The face of HigA that this binder covers is a patchwork. Its centre is greasy, built from isoleucine, leucine, phenylalanine and tryptophan side chains. On one side sits a pair of glutamates, on another a scatter of positively charged residues, and a short loop containing glycine runs along the edge. HigA, here from a bacterium, is the antitoxin of a toxin-antitoxin pair. The binder is a minibinder of 88 residues. Every structure and every change in binding described below is a computer model's prediction; none has been measured at the bench.

The target sequence: MARPAIHPGEILADELNELGISASELARSLHIPTNRITQILKGQRGITADTALRLGRWFGTGAELWLNLQKTYELRLAQELAGEEIKKTIQPRSSINNQPLVQV

The starting binder: GIEELIKEAKELLEELKEIVEVMKGRGIDSSELENWIFHRERAVNYNEFLYENREKLSEAELAIVASALRIIIAAMKINIDVYRERLQ

Co-folded model of the target and the binder:
């Protein structure tokens, strides 16, 4: 069963709900505008390096975790939208490049 | 509780290490995932260390430990799904 693209904002939303913290409370703690947080929570805005640094420090997870989540989301979404067409129309340069993890 | 979070995180780390072994058995470059696992395992171990010394922590500090573990667990579950799907 294929997994849907999971926006990193879903993880952030789940954690804010667990902690009982509003978007405005988090934004204040991170010293950024509230609408940046709310747009991320809605899946309308990606996590930039600046936001990842702030989240990583506040949550103690490190910034790279958040950037990796963003990268995974973007790649998964692109695979869902165009993956079959890309696989059908673009061939690896040679058979040695046909690794499952270098796939569409 | 935090003990259950630590247990779950360690189980997920083992699943990720199993995926690395499958990749190696198929000749697939696993170095990026191995590096990712290394950093996640260090983070889990650090939070376990904080929990083992919890008598020195406030309730707010313990909530931070729990929060970090929950976020790490969620990220690990996503990566497990991604890599398992790619290996199908």
């Amino acid at each position: 069963m294929a997994r849907p693209a999971i926006h990193p904002g879903e993880i952030l939303a789940d954690e804010l709900n667990e902690l009982g913290i509003s978007a405005s409370e988090l934004a204040r703690s991170l010293h950024i505008p509230t609408n940046r947080i709310t747009q991320i929570l809605k899946g309308q805005r990606g996590i930039t390096a600046d936001t990842a640094l702030r989240l990583g420090r506040w949550f103690g997870t490190g910034a790279e975790l958040w950037l990796n989540l963003q990268k995974t989301y973007e790649l998964r979404l692109a695979q869902e939208l165009a993956g079959e067409e890309i696989k059908k129309t673009i061939q690896p340069r040679s058979s040695i490049n046909n690794q499952p993890l270098v796939q569409v | 509780g935090i003990e259950e979070l630590i247990k779950e995180a360690k189980e997920l780390l083992e699943e990720l290490k199993e995926i690395v072994e499958v990749m190696k058995g198929r000749g697939i470059d696993s170095s990026e995932l191995e590096n990712w696992i290394f950093h996640r395992e260090r983070a889990v171990n650090y939070n376990e260390f904080l929990y083992e010394n919890r008598e020195k922590l406030s309730e707010a500090e313990l909530a931070i430990v729990a929060s970090a573990l929950r976020i790490i667990i969620a990220a690990m579950k996503i990566n497990i799904d991604v890599y398992r799907e790619r290996l199908q």

Two of the binder's helices, the second and the third, do most of the work. In the starting model, binder Ile71 lies at the centre of the greasy patch, against target Ile11, Phe59, Leu65 and Trp66, and also touches target Glu15 and Thr61. Binder Ala74 and Ala75 sit beside it, on target Ile11 and Leu65. Binder Arg70 and Ser67 face target Glu15. Around the rim, binder Glu32, Asp81 and Glu85 pair with target Lys71, Arg3 and Arg76. Each mutant below is compared with the best design found up to that point, the current lead, which at the outset is the starting binder.

The first mutant carries Arg70Asn, on helix 3. Arg70 forms a salt bridge with target Glu15 and also lies against target Glu18. A quick pass on Arg70Asn: it seems to hurt binding, by the model's estimate, so the starting binder remains the current lead. Asn70 still touches Glu15, but the salt bridge and the contact with Glu18 are gone, while binder Ser67 picks up a contact with target Phe59. The likely reason is charge: asparagine is neutral, and this spot faces two glutamates.

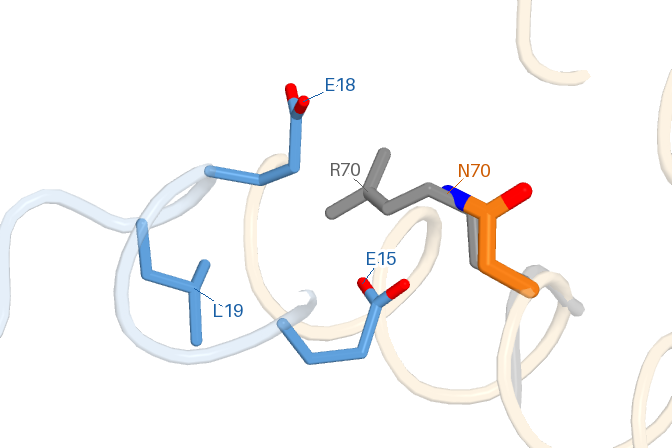
Close-up of Arg70Asn with target Glu15, Glu18 and Leu19; the old side chain is gray, the new one orange and the target's residues blue. Only one of the repeated predictions is pictured each time, with dashes for its possible hydrogen bonds; the text counts only contacts that most of the models share.

The next mutant, Glu85Asp, lies near the end of helix 3, where Glu85 forms a salt bridge with target Arg76. In the Glu85Asp variant, predicted recognition of the target is about equal to that of the current lead, which stays as it is. Aspartate keeps the negative charge on a shorter side chain, and the salt bridge disappears, leaving only a glancing contact with target Met1. Since the loss costs so little, this rim salt bridge probably contributes little in the model.

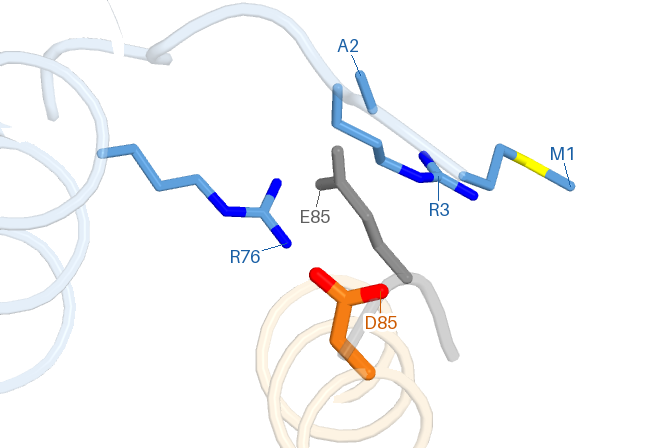
Close-up of Glu85Asp with target Met1, Ala2, Arg3 and Arg76.

Asn47Gln comes next, at the end of helix 2 near the target's glycine-containing loop. Asn47 makes no lasting contact with the target. The complex formed with the Asn47Gln binder is likely tighter than with the current lead, so the substitution is carried forward. The side chain of Gln47 now hydrogen-bonds to the backbone of target Gly60, and binder Ser67 gains a contact with target Phe59. Glutamine has the same amide group as asparagine on a longer side chain, and that extra reach is the probable explanation.

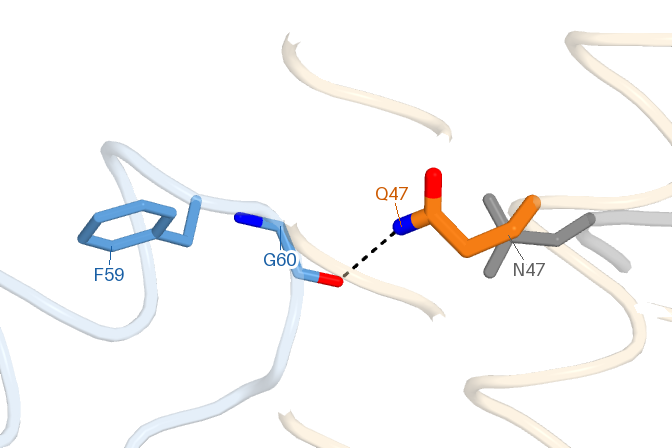
Close-up of Asn47Gln with target Phe59 and Gly60.

With Gln47 in place, the next mutant is Trp36Phe, on helix 2. Trp36 lies against target Asn68. As for Trp36Phe, the binder ends up binding better, according to the prediction, and Phe36 joins the current lead. The new ring rests on Asn68 just as the old one did. The differences appear elsewhere: binder Arg40 now hydrogen-bonds to the backbone of target Thr61, and binder Asn79 hydrogen-bonds to target Asn68. Phenylalanine is smaller than tryptophan, which may let the neighbouring side chains settle better.

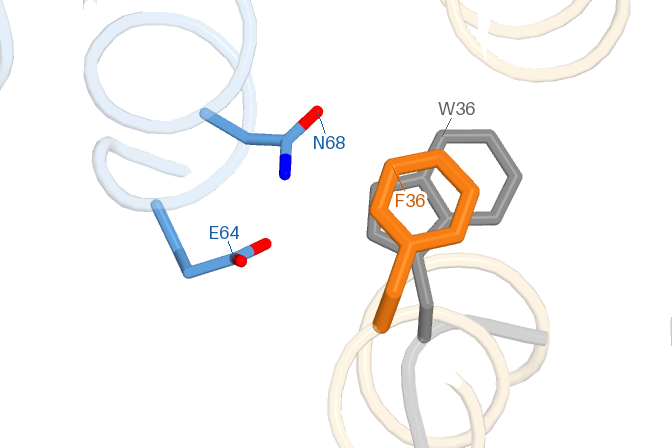
Close-up of Trp36Phe with target Glu64 and Asn68.

Arg40Met follows, one helical turn further along. In the current lead, Arg40 lies along target Leu65 and hydrogen-bonds to the backbone of target Thr61, so the substitution removes both a charge and a polar contact. Computed for Arg40Met against the current lead, the outcome is strongly positive for binding, a large gain, and Met40 is kept. Met40 still covers Leu65. Around it, binder Ala43 now touches target Thr61, binder Tyr46 touches target Gly60, and Gln47 adds a hydrogen bond to the backbone of target Phe59. In exchange, Arg70 loses its contact with Glu18 and Ile71 its contact with Thr61. A plausible reason is polarity: an uncharged, greasy side chain suits a leucine better than a charged one does.

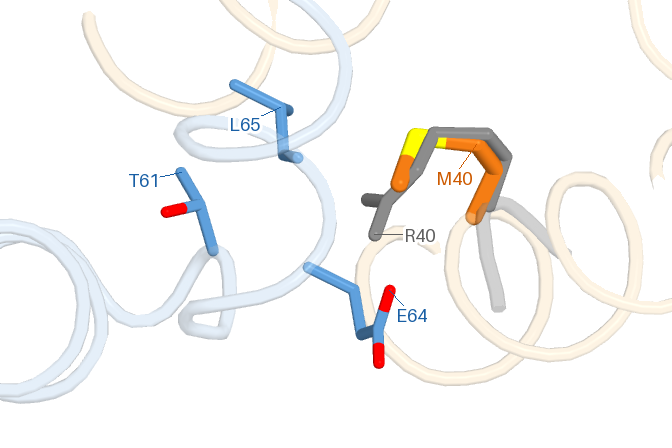
Close-up of Arg40Met with target Thr61, Glu64 and Leu65.

The next mutant, Ser67Arg, places a large positive side chain on helix 3. Ser67 hydrogen-bonds to target Glu15 and rests on target Leu19. A quick pass on Ser67Arg: it seems to hurt binding in the model, and the current lead keeps its serine. On paper the arginine does well, with a salt bridge to Glu15 and contacts with Glu15, Glu18 and Leu19, and binder Ile64 also reaches Leu19. But binder Arg70 no longer lies against Glu15. Perhaps two positive side chains are now crowding around the same glutamate, so that one gains at the other's expense.

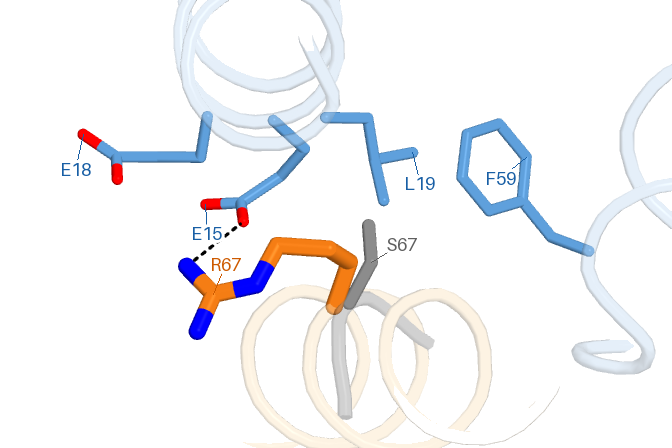
Close-up of Ser67Arg with target Glu15, Glu18, Leu19 and Phe59.

Leu33Val is a substitution near the start of helix 2, at a residue that has no lasting contact with the target. In the Leu33Val variant, recognition of the target is predicted to be about equal to that of the current lead, which is unchanged. Val33 makes no lasting contact either. One greasy side chain replaces another away from the interface, so a flat result is unsurprising.

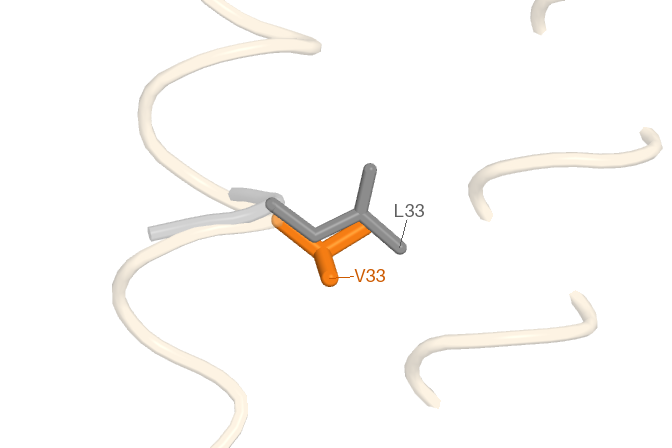
Close-up of Leu33Val, with no target residue close enough to be drawn.

Position 36 returns with Phe36Val, which swaps the aromatic ring for a small branched side chain. Phe36 lies against target Asn68. The complex formed with the Phe36Val binder is likely no different in strength from that of the current lead, and Phe36 stays. Val36 only grazes Asn68. Binder Met40 and Ile71 both lose their contacts with target Leu65, while binder Ile78 gains one with target Thr72. The contacts do not explain why these losses leave the prediction level.

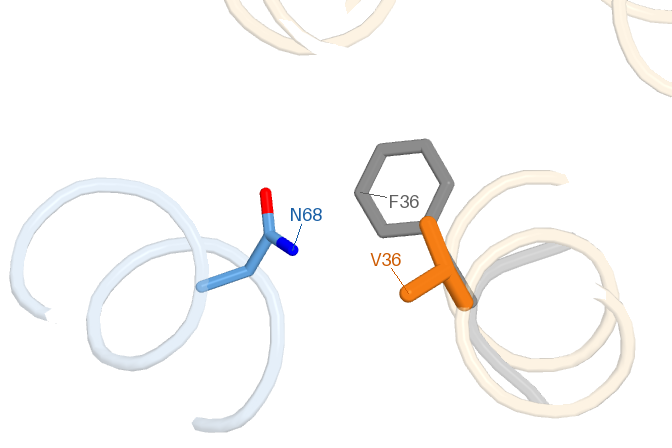
Close-up of Phe36Val with target Asn68.

Arg70Lys tests a second replacement at position 70. In the current lead, Arg70 touches target Glu15 and forms a salt bridge with it. As for Arg70Lys, the binder ends up binding about as well as before, by prediction, and the arginine is retained. Lys70 still touches Glu15 but forms its salt bridge with target Glu18 instead. Nearby, binder Ile64 reaches target Leu19, Ser67 touches Glu15 and Ala68 touches target Phe59. Where asparagine appears to cost binding, lysine does not, which fits the idea that positive charge is what matters here.

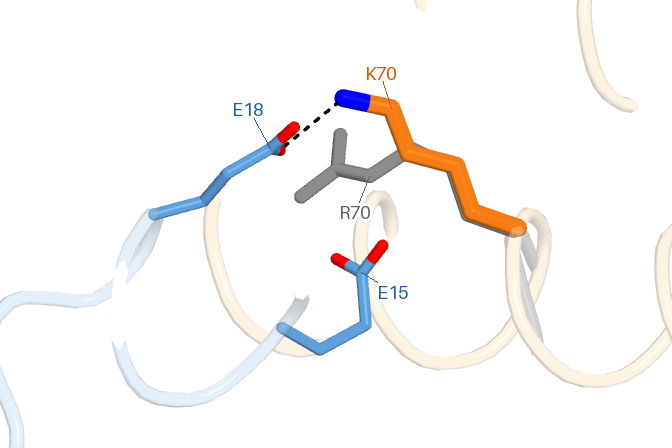
Close-up of Arg70Lys with target Glu15 and Glu18.

The next mutant is Phe36Tyr, which adds a hydroxyl group to the ring resting on target Asn68. Computed for Phe36Tyr against the current lead, the outcome is flat for binding, and phenylalanine stays. Tyr36 lies on Asn68 as before, and no new hydrogen bond appears. The added polar group apparently finds no use at this spot.

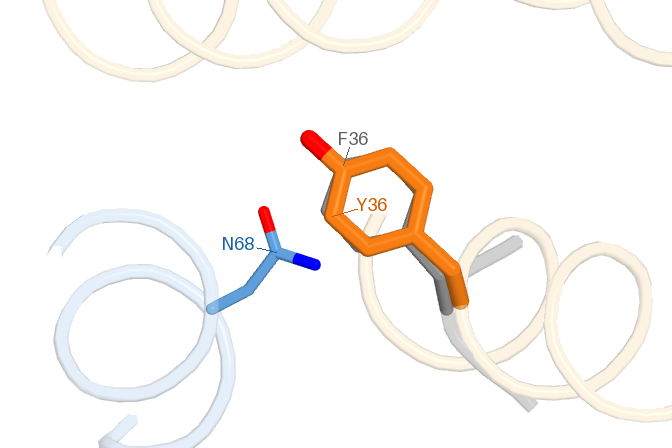
Close-up of Phe36Tyr with target Asn68.

Ala68Ile enlarges a small residue on helix 3. Ala68 only brushes target Phe59 and Thr61. A quick pass on Ala68Ile: it seems to hurt binding badly, a large predicted loss, and the current lead keeps its alanine. Ile68 gains a contact with target Gly60, and there are other gains: binder His39 hydrogen-bonds to target Glu64, Arg70 touches Glu18 and Ile71 touches Thr61. Yet Ala43 loses Thr61, Tyr46 loses Gly60, and Gln47 loses its hydrogen bond to the backbone of Phe59. The bulk of isoleucine probably pushes apart surfaces that fit closely around the alanine.

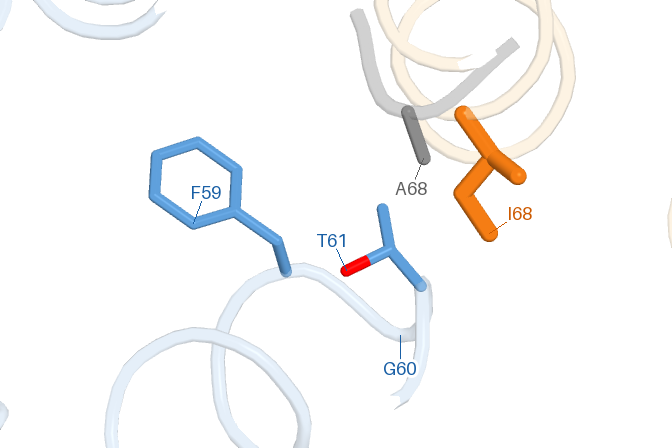
Close-up of Ala68Ile with target Phe59, Gly60 and Thr61.

Gln47Ala cuts back the side chain introduced earlier. Gln47 now hydrogen-bonds to the backbone of both target Phe59 and target Gly60. In the Gln47Ala variant, predicted recognition of the target is far poorer than in the current lead, so glutamine stays. Ala47 makes no lasting contact. Ala43 and Tyr46 also lose their contacts with the loop, and Ile64 loses target Trp58, while Arg70, Ile71 and Ala74 gain contacts with Glu18, Thr61 and Ile11. Alanine has no polar group to replace the lost hydrogen bonds, which is the likeliest cause.

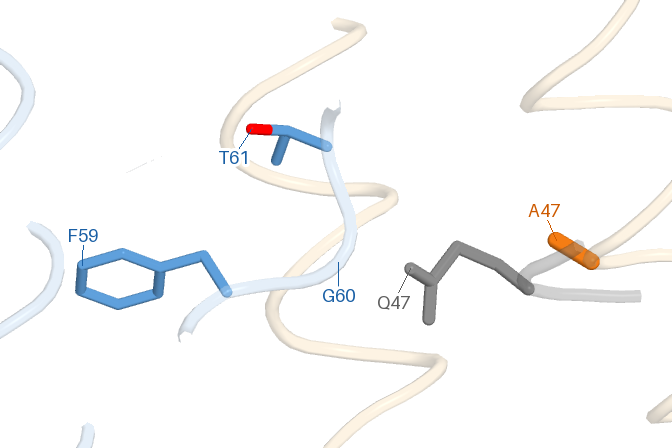
Close-up of Gln47Ala with target Phe59, Gly60 and Thr61.

Val82Met sits toward the end of helix 3, where Val82 just grazes target Thr72. The complex formed with the Val82Met binder is likely about as tight as that of the current lead, which does not change. Met82 also only grazes Thr72, although binder Ile78 now touches that threonine too. The longer greasy side chain seems to find little to cover here.

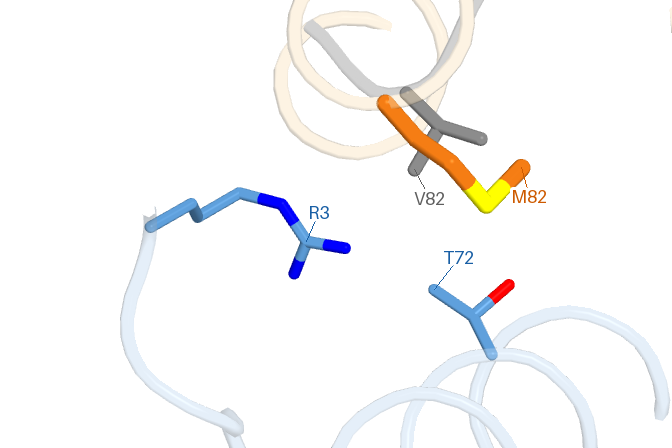
Close-up of Val82Met with target Arg3 and Thr72.

In His39Phe, a residue on helix 2 that rests on target Glu64 changes from a polar ring to a greasy one. As for His39Phe, the binder ends up binding about as well as before, by prediction, and histidine remains. Phe39 lies against Glu64 in the same way. A purely greasy ring offers the glutamate's charge nothing in particular, which may be why nothing is gained.

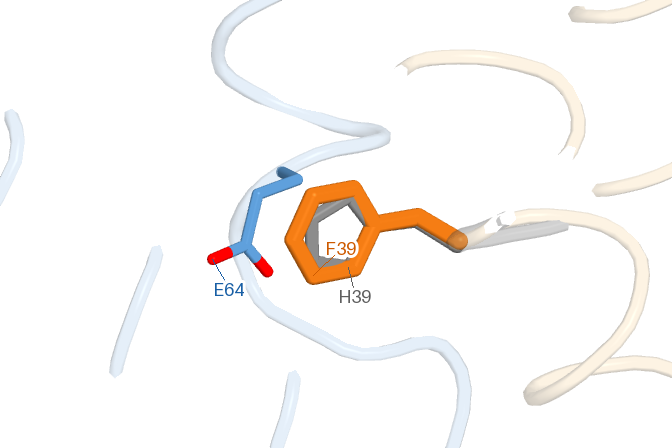
Close-up of His39Phe with target Glu64.

Asn35Tyr is next, also near target Glu64, which Asn35 barely reaches. Computed for Asn35Tyr against the current lead, the outcome is flat for binding, and asparagine is kept. This is despite a visible change: Tyr35 lies against Glu64 and hydrogen-bonds to it. The contacts alone do not show why this brings no predicted benefit.

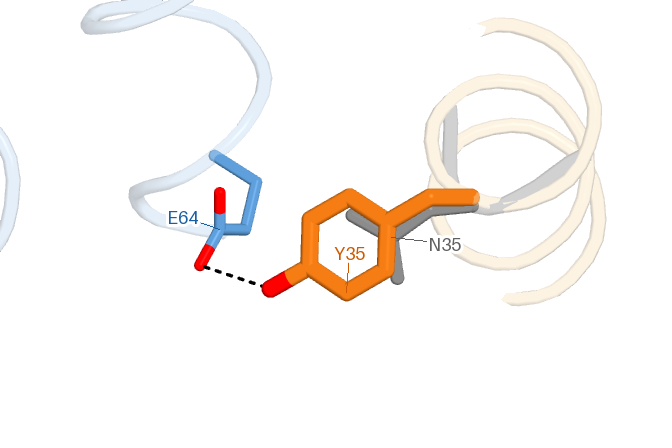
Close-up of Asn35Tyr with target Glu64.

Lys77Arg exchanges one positive side chain for another on helix 3, at a position with no lasting contact with the target. A quick pass on Lys77Arg: it seems binding-neutral in the model, and the current lead stands. Arg77 makes no lasting contact either, and the only recorded difference is that binder Ile64 loses target Phe59. With charge preserved and the residue away from the target, little change is to be expected.

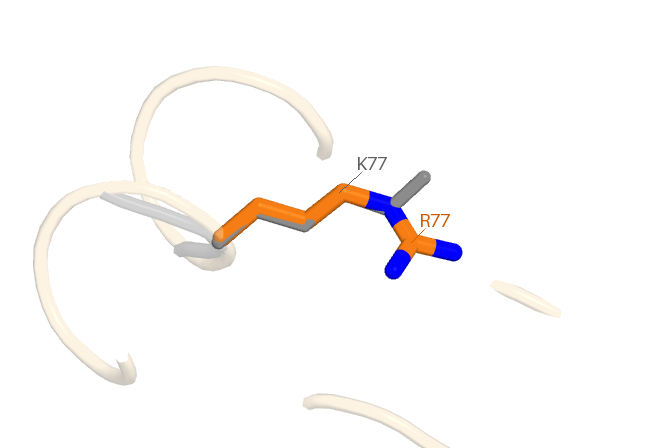
Close-up of Lys77Arg, with no target residue close enough to be drawn.

His39Ala trims the same histidine that rests on target Glu64 down to a single methyl group. In the His39Ala variant, recognition of the target is predicted to be about equal to that of the current lead, which keeps His39. Ala39 still touches Glu64. With phenylalanine and alanine both level with histidine, the side chain at this position seems to matter little.

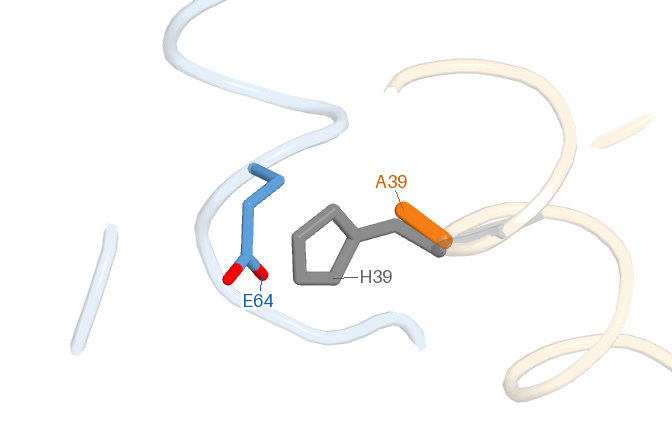
Close-up of His39Ala with target Glu64.

Ala68Ser revisits the alanine that brushes target Phe59 and Thr61, this time with a small polar residue. The complex formed with the Ala68Ser binder is likely no different in strength from that of the current lead, and alanine stays. Ser68 touches Phe59 and its side chain hydrogen-bonds to the Phe59 backbone, while binder Ile64 loses its contact with Phe59. Serine is only slightly larger than alanine, so it plausibly fits where isoleucine does not.

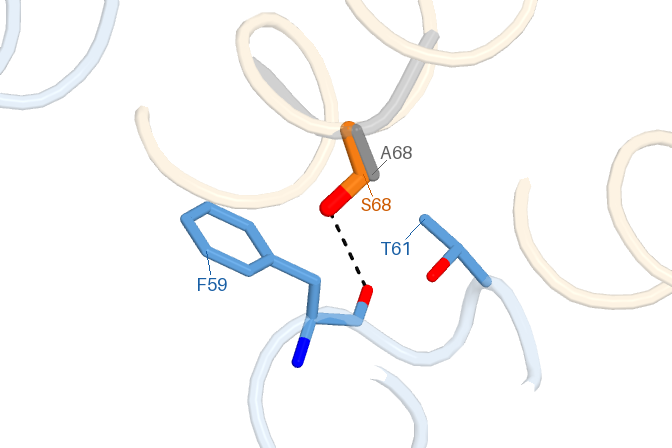
Close-up of Ala68Ser with target Phe59 and Thr61.

Ala43Tyr puts a large aromatic side chain on helix 2, where Ala43 touches target Thr61. As for Ala43Tyr, the binder ends up binding about as well as before, by prediction, and alanine is kept. Tyr43 spreads over target Gly60, Thr61 and Gly62, and Ile71 regains Thr61. Against that, Tyr46 loses Gly60 and Gln47 loses its hydrogen bond to the Phe59 backbone. The new ring may simply be taking over space its neighbours were using.

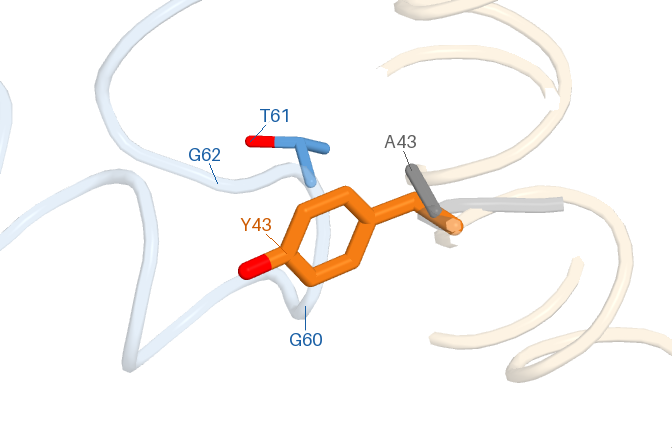
Close-up of Ala43Tyr with target Gly60, Thr61 and Gly62.

The overall best design is therefore the starting binder with three substitutions, Asn47Gln, Trp36Phe and Arg40Met, and it is predicted to bind far better than the start.

The final binder: GIEELIKEAKELLEELKEIVEVMKGRGIDSSELENFIFHMERAVNYQEFLYENREKLSEAELAIVASALRIIIAAMKINIDVYRERLQ

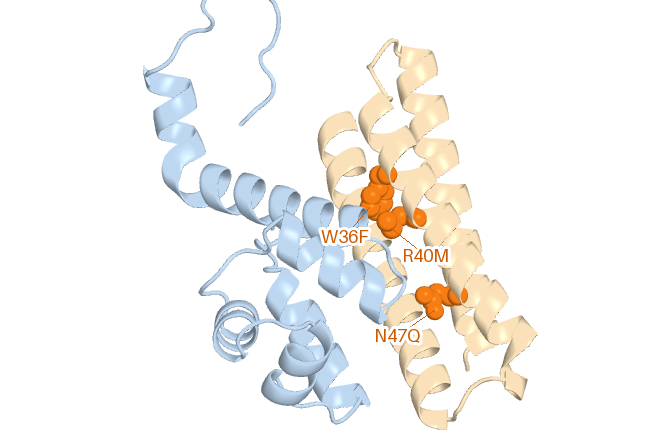
The whole final complex, with the target in pale blue, the binder in pale orange and the side chains that differ from the start shown as orange spheres.

What this target wants, as far as the predictions go, begins with its greasy centre. Binder Ile71, Ile72 and Ala75 cover the area around target Leu65, and Met40 adds to that cover from helix 2. The change from arginine to methionine at position 40 brings a large predicted gain, so the predictions favor an uncharged, greasy side chain there.

At the loop, position 47 calls for a side chain long enough to hydrogen-bond to the backbone of target Phe59 and Gly60. Glutamine does this; asparagine falls short and alanine loses much of the predicted binding. Next to it, position 68 should stay small: alanine and serine are level, while isoleucine is strongly disfavored.

Facing target Glu15 and Glu18, position 70 favors a positive charge, with arginine and lysine about equal and neutral asparagine worse. That does not mean more charge is better, since a second arginine at position 67 is predicted to hurt. The small serine there is the safer choice.

Position 36 favors phenylalanine over tryptophan, but valine and tyrosine do as well as phenylalanine, so an aromatic ring is not clearly required. Positions 35, 39, 43 and 85 tolerate the changes tried, even when contacts are gained or lost. The wider lesson is that a new contact is worth having only if it leaves its neighbours' contacts in place, and that a longer list of contacts does not by itself predict tighter binding.